The target is bL17, a protein of the large subunit of the bacterial ribosome. The site in question spans several strands, parts of nearby helices and a proline-rich loop, mixing hydrophobic patches with positive charges.

Target sequence: MRHRKANKKLGRPTDQRIALLKNQVTQLLLHGKITTTEAKARATKRLAEKTITIARAGDLHAKRQAREVVNNADAFKKLFAEIAPRFKDRPGGYVRMVKLPPRRGDATPMAMIMLAED

Starting nanobody: QVQLVESGGGLVQAGDSLTLSCAASGRLYGVYQLGWFRQHPGKEREFVASIEWDGGITYYADSVKGRFTISRDDVKNMVYLQMNSLKPEDTAVYYCAAIFRLSPGDVELIDIYWGQGTQVTVSS

The two are predicted to dock like this:
């Protein structure tokens, strides 16, 4: 039995986290790299790699699935026209990660993630 | 364009000390930080130590605090990593790096320029 819908509708941390990760995937696709906290970088890397895997199929079904993650028109176009084709012969590892110096002020662990080369 | 050349890597025993050097040349204007990263076999590259270009504030990964010290010589454009009390888990390729901060829109963008790397191997 499902818990009350009110928790889902009130912008729970899980929903806000998912929306944040989708936006970060979009920015990664647009810019080729982003910097964020290490925890968010790891989660965004996983979602981005899943999304690229889906996009490699290139068909209508793949486009419908990818739209659930990538709602920005320019990022969506890049994903299917440029990024996914670049990785057609690669079984995985589409996103690389580098641990960075901690953020000044609160010392939060930071990381950069970037689209891999071929 | 910036060039970074590391030296000082090698094979040492646990408990030993080693000093890594990095000669930085080319265009350094606008650099945010200079520092050291390392890459363990099969793992992502990780921050070790860095020093801000302006003001000289230093940062250390938790795993090396108290054992490693970063310093620089502004006249020679050299960055040094003094590594004391080395452990087998410090075994990695060590990279000198120059970190540039871009002016982001919604996200912070950083460029990192890498040296070729120098191997440090710590045997037990």
């Amino acid at each position: 039995m499902r818990h009350r819908k009110a928790n889902k509708k009130l912008g729970r941390p899980t929903d806000q986290r998912i929306a944040l990760l989708k936006n970060q995937v979009t920015q990664l696709l647009l810019h080729g790299k982003i910097t964020t906290t290490e925890a968010k970088a790891r989660a965004t890397k996983r979602l981005a790699e899943k999304t690229i895997t889906i996009a490699r199929a290139g068909d209508l079904h793949a486009k419908r699935q990818a739209r659930e993650v990538v709602n920005n028109a320019d990022a969506f176009k890049k994903l299917f026209a440029e990024i996914a084709p670049r990785f057609k012969d690669r079984p995985g590892g589409y996103v690389r990660m580098v641990k960075l110096p901690p953020r000044r002020g609160d010392a939060t662990p930071m990381a950069m993630i970037m689209l891999a080369e071929d | 364009q910036v060039q970074l050349v590391e030296s000082g890597g090698g094979l040492v025993q646990a408990g030993d000390s080693l000093t890594l050097s990095c000669a930085a040349s080319g265009r350094l204007y606008g650099v945010y930080q200079l520092g050291w990263f390392r890459q363990h076999p099969g793992k992502e590259r990780e921050f070790v130590a860095s020093i801000e270009w302006d003001g000289g504030i230093t940062y250390y990964a938790d795993s090396v605090k108290g054992r490693f010290t970063i310093s620089r010589d502004d006249v020679k454009n050299m960055v040094y990593l003094q590594m004391n009390s080395l452990k087998p888990e410090d075994t990695a390729v060590y990279y000198c790096a120059a970190i540039f901060r871009l002016s982001p829109g919604d996200v912070e963008l950083i460029d990192i320029y890498w040296g070729q790397g120098t191997q440090v191997t710590v045997s037990s």

Every structure and outcome here is computed by a predictive model, with no assay behind it. Numbering runs sequentially along each chain, without an antibody scheme, and residues are the nanobody's unless marked as the target's. Each step adds substitutions to the baseline, the best design so far.

## Step 1: I99F+D106E+V107R

In the CDR3 loop, Ile99 rests on target Pro101, Asp106 grazes target Gln27, and Val107 lies against target Gln27 and Ile34. The substitutions are predicted to make the nanobody bind far worse, and are dropped. No reliable complex emerges, though added bulk or charge may disrupt the packing.

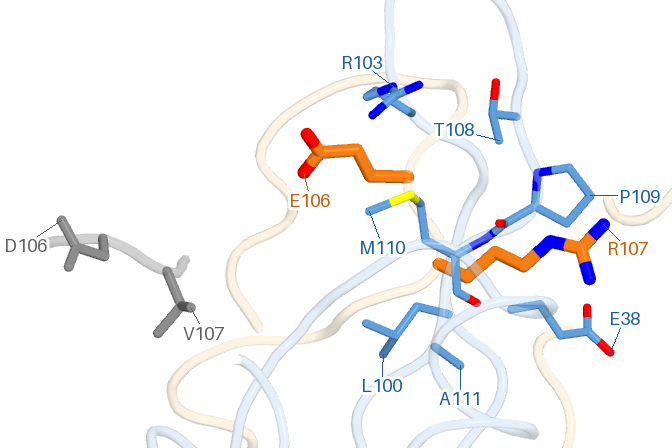
V107R and D106E overlaid on the baseline pose near target Glu38, Leu100 and Arg103, with old side chains gray, new ones orange and target residues blue. In every panel, a dashed line is a polar contact in that particular model; the text counts only contacts that most of the models share.

## Step 2: E52Y+I99F+D106N

Glu52 in CDR2 forms a salt bridge with target Arg104, while Ile99 and Asp106 sit by target Pro101 and Gln27. Per the model, this set probably impairs recognition severely, so the baseline stays. The pose is uncertain, but tyrosine cannot keep the salt bridge, and I99F is again a suspect.

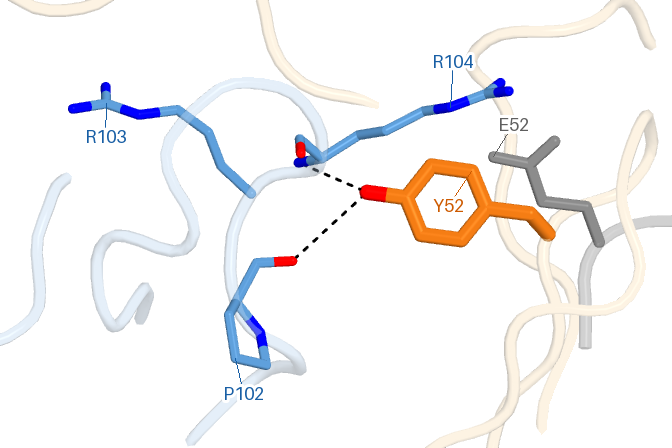
E52Y beside target Pro102, Arg103 and Arg104.

## Step 3: I57F+Y59L+D106T

In CDR2, Ile57 brushes target Arg104 and Tyr59 covers target Pro102; Asp106 skims target Gln27. Predicted binding is on par with the baseline, which is retained. Phe57 leans on target Arg104, perhaps offsetting Leu59's looser fit and a lost backbone hydrogen bond between Glu108 and target Thr35.

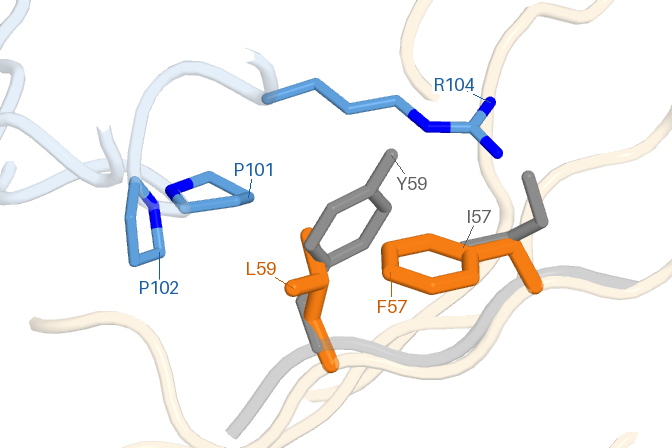
Y59L and I57F with target Pro101, Pro102 and Arg104.

## Step 4: V107R+L109H+I112M

Along CDR3, Val107 meets target Gln27 and Ile34, Leu109 meets target His31 and Lys33, and Ile112 meets target Met112. The variant is expected to bind far worse and is discarded. It cannot be placed reliably, but as in step 1, arginine may suit this partly hydrophobic patch poorly.

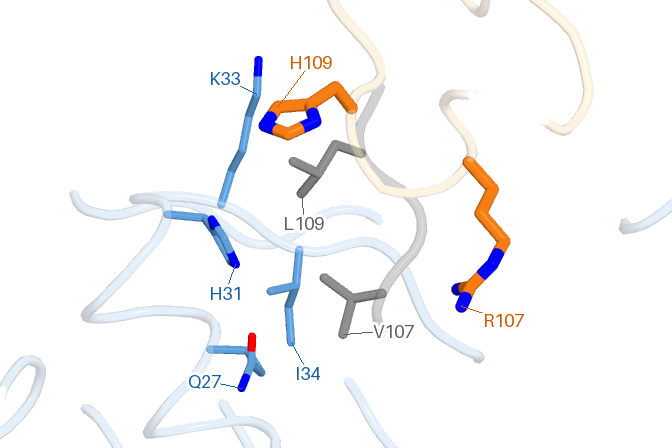
V107R and L109H overlaid on the baseline pose near target Gln27, His31, Lys33 and Ile34.

## Step 5: L102Y+S103R+I110V

CDR3's Leu102 and Ser103 make no lasting contact. Ile110 hydrogen-bonds through its backbone to target Lys33 and touches target Thr35 and Met112. The model suggests enhanced recognition, and this becomes the baseline.

Val110 keeps those contacts, Tyr102 grazes target Lys33, and framework Glu44 gains a hydrogen bond to the backbone of target Met97. The loop may settle better, though no single substitution can take the credit.

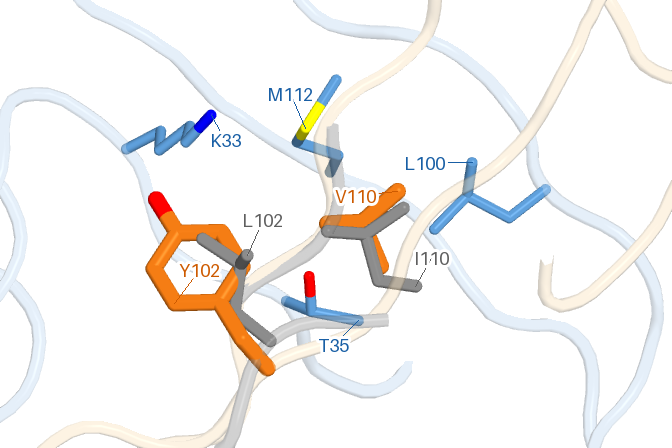
I110V and L102Y with target Lys33, Thr35, Leu100 and Met112.

## Step 6: W53Y+R101Y+D106T

Trp53 in CDR2 and Arg101 and Asp106 in CDR3 have no regular target partners. Computed binding is weaker than the baseline's, so the set is dropped. Tyr101 and Glu108 both engage target Arg103, while Glu44 loses its new hydrogen bond. These mixed changes do not explain the decline.

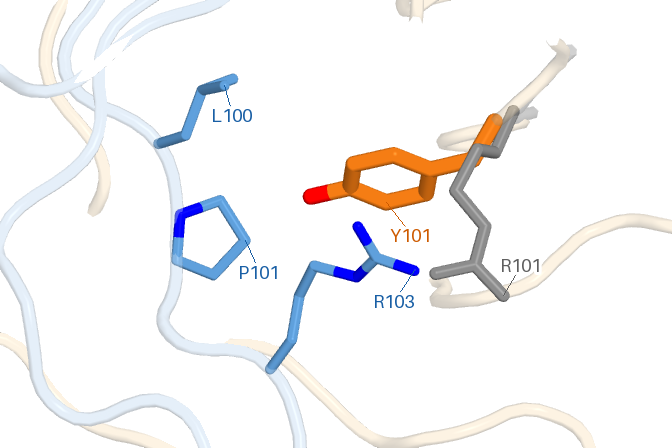
R101Y near target Leu100, Pro101 and Arg103.

## Step 7: Y29S+G55S+P104V

Tyr29 in CDR1 and Gly55 in CDR2 lie off the interface, and CDR3's Pro104 just reaches target His31. The variant is predicted to bind no differently and is not kept. Val104 settles against target His31, Tyr102 hydrogen-bonds to target Lys33, and Glu44 trades its hydrogen bond for a salt bridge with target Arg42, with no apparent net benefit.

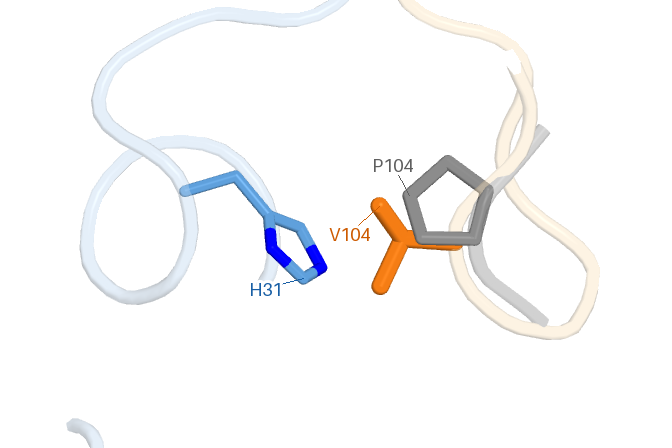
P104V beside target His31.

## Step 8: E52D+Y59N+D111E

Glu52 and CDR3's Asp111 pair with target Arg104 and Lys33 respectively, and Tyr59 rests on target Pro102. Per the model, recognition probably suffers, and the baseline stands. Both salt bridges survive, but Asn59 loses touch, as do Val107 with target Gln27 and Leu109 with target His31. Reduced packing is the likelier cause.

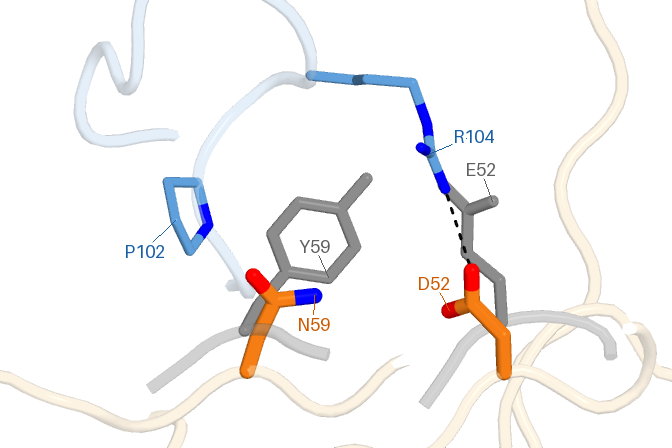
Y59N and E52D with target Pro102 and Arg104.

## Step 9: I99L+V107I+V110E

Ile99 contacts target Pro101, Val107 contacts target Gln27, and Val110 sits against target Thr35 and Met112. Modelled binding is far weaker than the baseline's, and the variant is set aside. Leu99 keeps its contact and Ile107 loosens, while Glu110 loses target Met112 and the backbone hydrogen bond to target Lys33. A charge probably fits badly on this greasy spot.

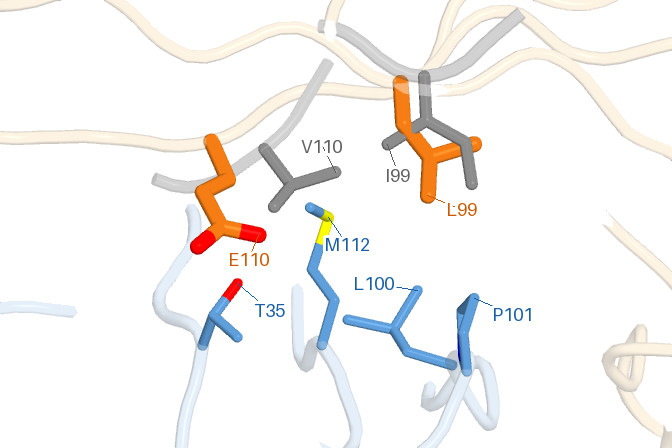
V110E and I99L with target Thr35, Leu100, Pro101 and Met112.

## Step 10: I99L+R101Y+P104V

Ile99 lies on target Pro101, Arg101 has no stable partner, and Pro104 brushes target His31. Together the substitutions are predicted to improve binding, and all are carried forward.

Leu99 holds target Pro101, Tyr101 skims target Leu100 and Pro101, and Val104 presses against target His31. Small packing gains may add up. Each substitution has already appeared in a set that brought no improvement, so its companions seem to matter.

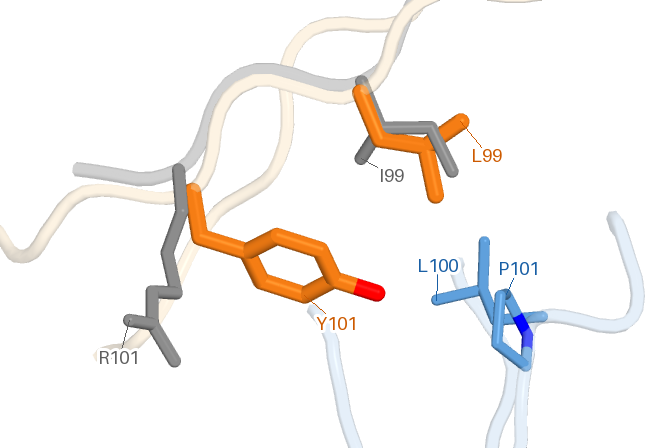
I99L and R101Y with target Leu100 and Pro101.

## Step 11: S50T+Y59F+D111K

CDR2's Ser50 grazes target Pro101, Tyr59 covers target Pro102, and Asp111 pairs with target Lys33. The model suggests recognition is left intact, and the baseline is unchanged. Thr50 meets target Pro101 more fully and Phe59 spans target Pro102 and Arg104, which may compensate for the salt bridge lost at position 111.

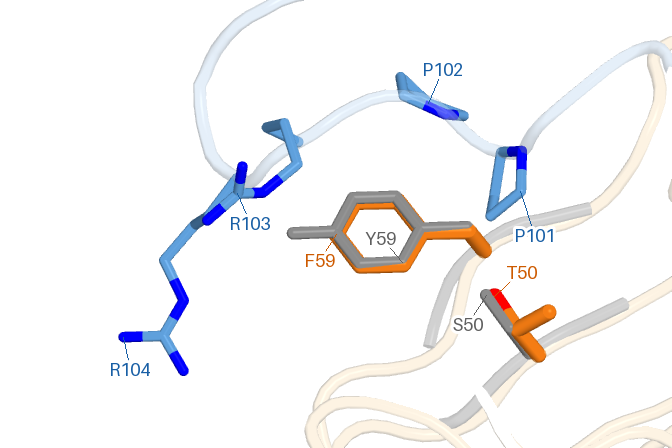
Y59F and S50T along target Pro101 to Arg104.

## Step 12: Y59Q+Y102F+L109H

Tyr59 sits on target Pro102, Tyr102 brushes target Lys33, and Leu109 lies against target His31 and Lys33. Predicted binding falls below the baseline's, so the set is dropped. Gln59 hydrogen-bonds to the backbone of target Pro102, but Phe102 loses contact and His109 only skims target Thr35. Val104, Val107 and Val110 also shed contacts, suggesting a looser CDR3.

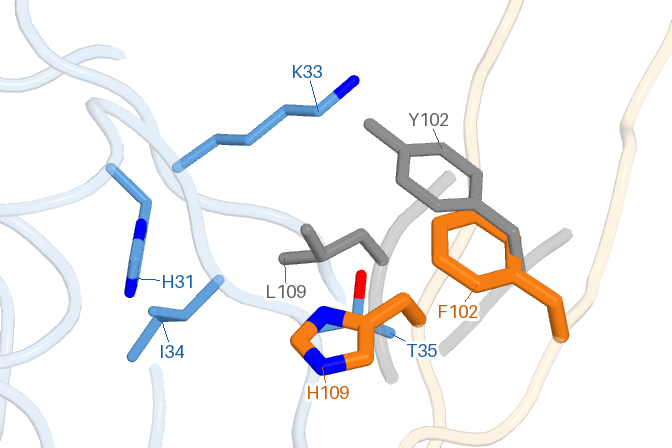
L109H and Y102F with target His31, Lys33, Ile34 and Thr35.

## Step 13: Y59F+L99I+I112F

Tyr59, Leu99 and Ile112 rest on target Pro102, Pro101 and Met112 respectively. The variant is expected to bind far worse and is discarded. There is no dependable pose, but Phe59 and Ile99 have each been tolerated before, so suspicion falls on the bulky Phe112.

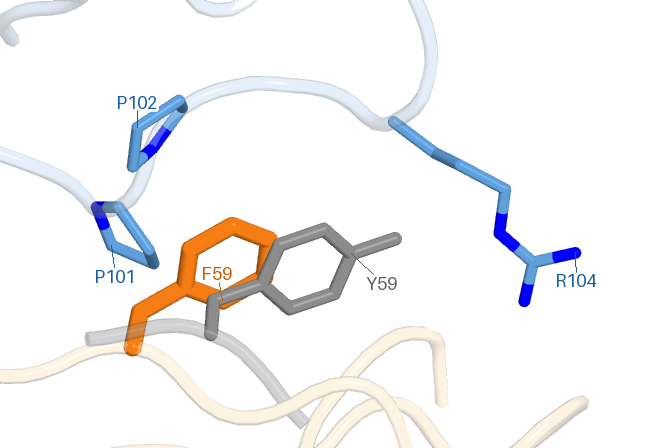
Y59F near target Pro101, Pro102 and Arg104.

## Step 14: Y32F+V107L+V110A

CDR1's Tyr32 grazes target Arg104, while Val107 and Val110 touch target Gln27 and Met112. Per the model, recognition probably drops sharply, and the baseline stays. Phe32 and Leu107 preserve their contacts. Ala110 keeps its backbone hydrogen bond but loses target Met112, and Val104 leaves target His31. Alanine may be too small to anchor the loop.

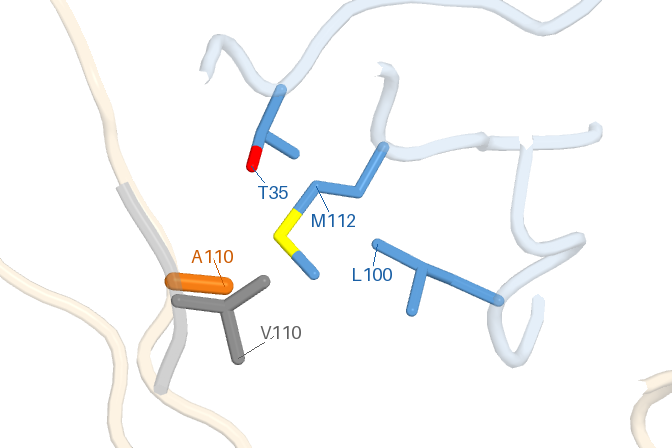
V110A with target Thr35, Leu100 and Met112.

## Step 15: Y32N+T58I+D106T

Tyr32 lightly touches target Arg104, while CDR2's Thr58 and CDR3's Asp106 make no lasting contact. Computed binding is stronger than the baseline's, and the set is adopted. None of the new side chains holds the target. Glu44 gains a salt bridge with target Arg42, but that also appears in variants that do not improve, so the gain is unexplained.

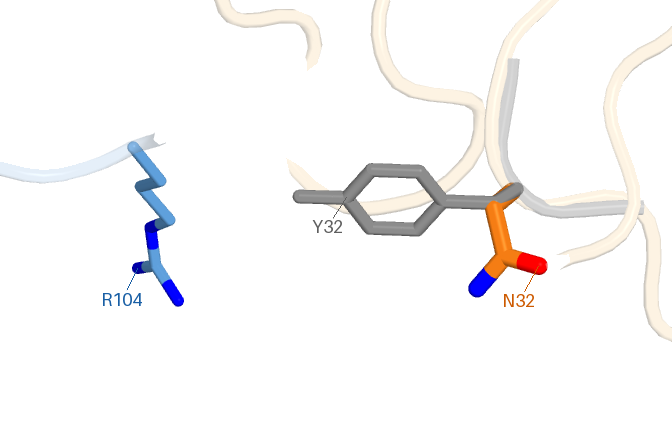
Y32N near target Arg104.

## Step 16: W53Y+D54I+G55S

Trp53, Asp54 and Gly55 form a stretch of CDR2 without stable target contacts. The substitutions leave predicted binding about the same and are not kept. Leu109 picks up target His31, but the new residues stay off the interface, which probably explains the tolerance.

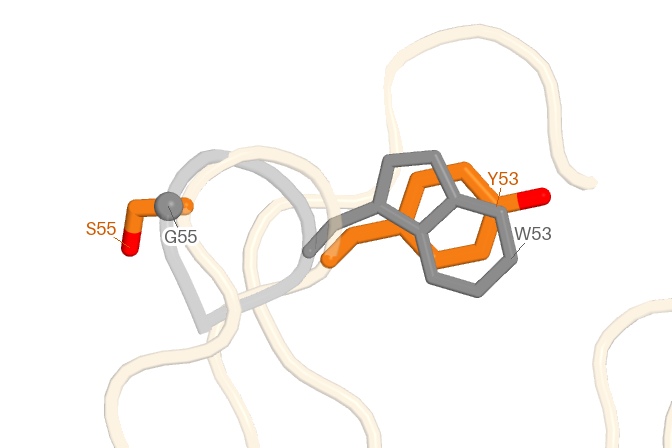
G55S and W53Y, with no target residue close enough to draw.

## Step 17: S50K+Y102M+V104T

Ser50 and Tyr102 skim target Pro101 and Lys33, and Val104 rests on target His31. The model points to severely impaired recognition, so the baseline holds. Lys50 reaches target Pro101, but Met102 and Thr104 disengage, and Glu108 loses its backbone bond to target Thr35. Crowding by lysine or weaker CDR3 packing could be responsible.

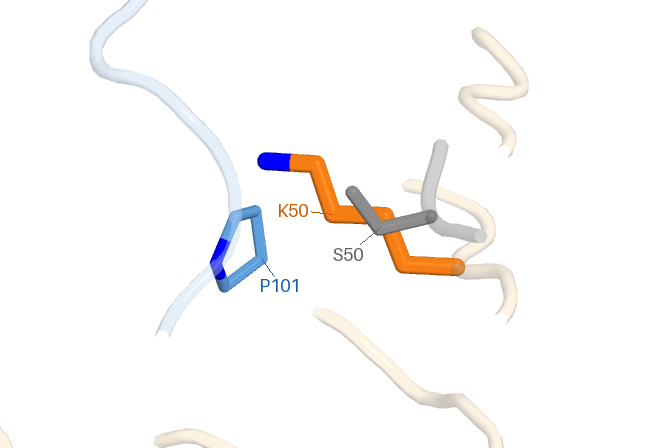
S50K beside target Pro101.

## The resulting design

The best design comes from step 15 and is predicted to bind far better than the start, with a confidently modelled interface. It carries Y32N+T58I+I99L+R101Y+L102Y+S103R+P104V+D106T+I110V.

Final sequence: QVQLVESGGGLVQAGDSLTLSCAASGRLYGVNQLGWFRQHPGKEREFVASIEWDGGIIYYADSVKGRFTISRDDVKNMVYLQMNSLKPEDTAVYYCAALFYYRVGTVELVDIYWGQGTQVTVSS

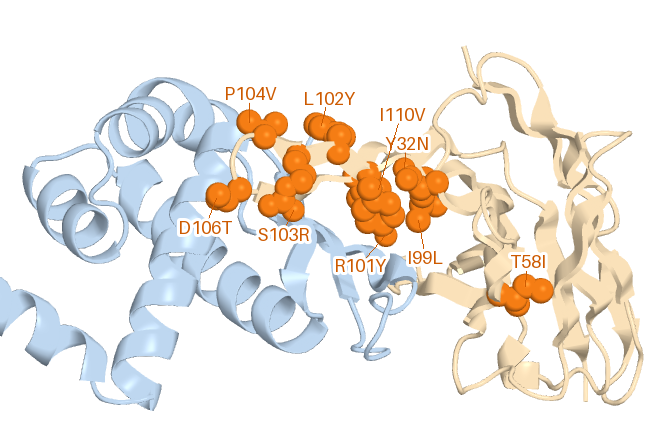
The final complex, with the target pale blue, the nanobody pale orange and side chains that differ from the start as orange spheres.

The predictions favor an interface shared between the framework and CDR3. In the framework, which is never varied, Phe37, Phe47 and Trp114 cover the target's Val98 to Pro102 stretch, Arg45 and Phe47 pair backbones with target Lys99, and Glu44 and Glu46 meet target Arg42 and Lys99.

In CDR3, they favor medium-sized aliphatic side chains: Leu99 on target Pro101, Val104 and Val107 around target His31 and Gln27, Leu109 on target Lys33, and Val110 and Ile112 on target Met112. Backbone hydrogen bonds from Glu108 and Val110 accompany this packing. An aromatic ring at position 59 seems the safest partner for target Pro102, while Asp111's salt bridge looks negotiable.

Because the substitutions come in groups, the warnings are inferences. The predictions argue against phenylalanine at 99 or 112, arginine at 107, histidine at 109, and a charged or very small side chain at 110.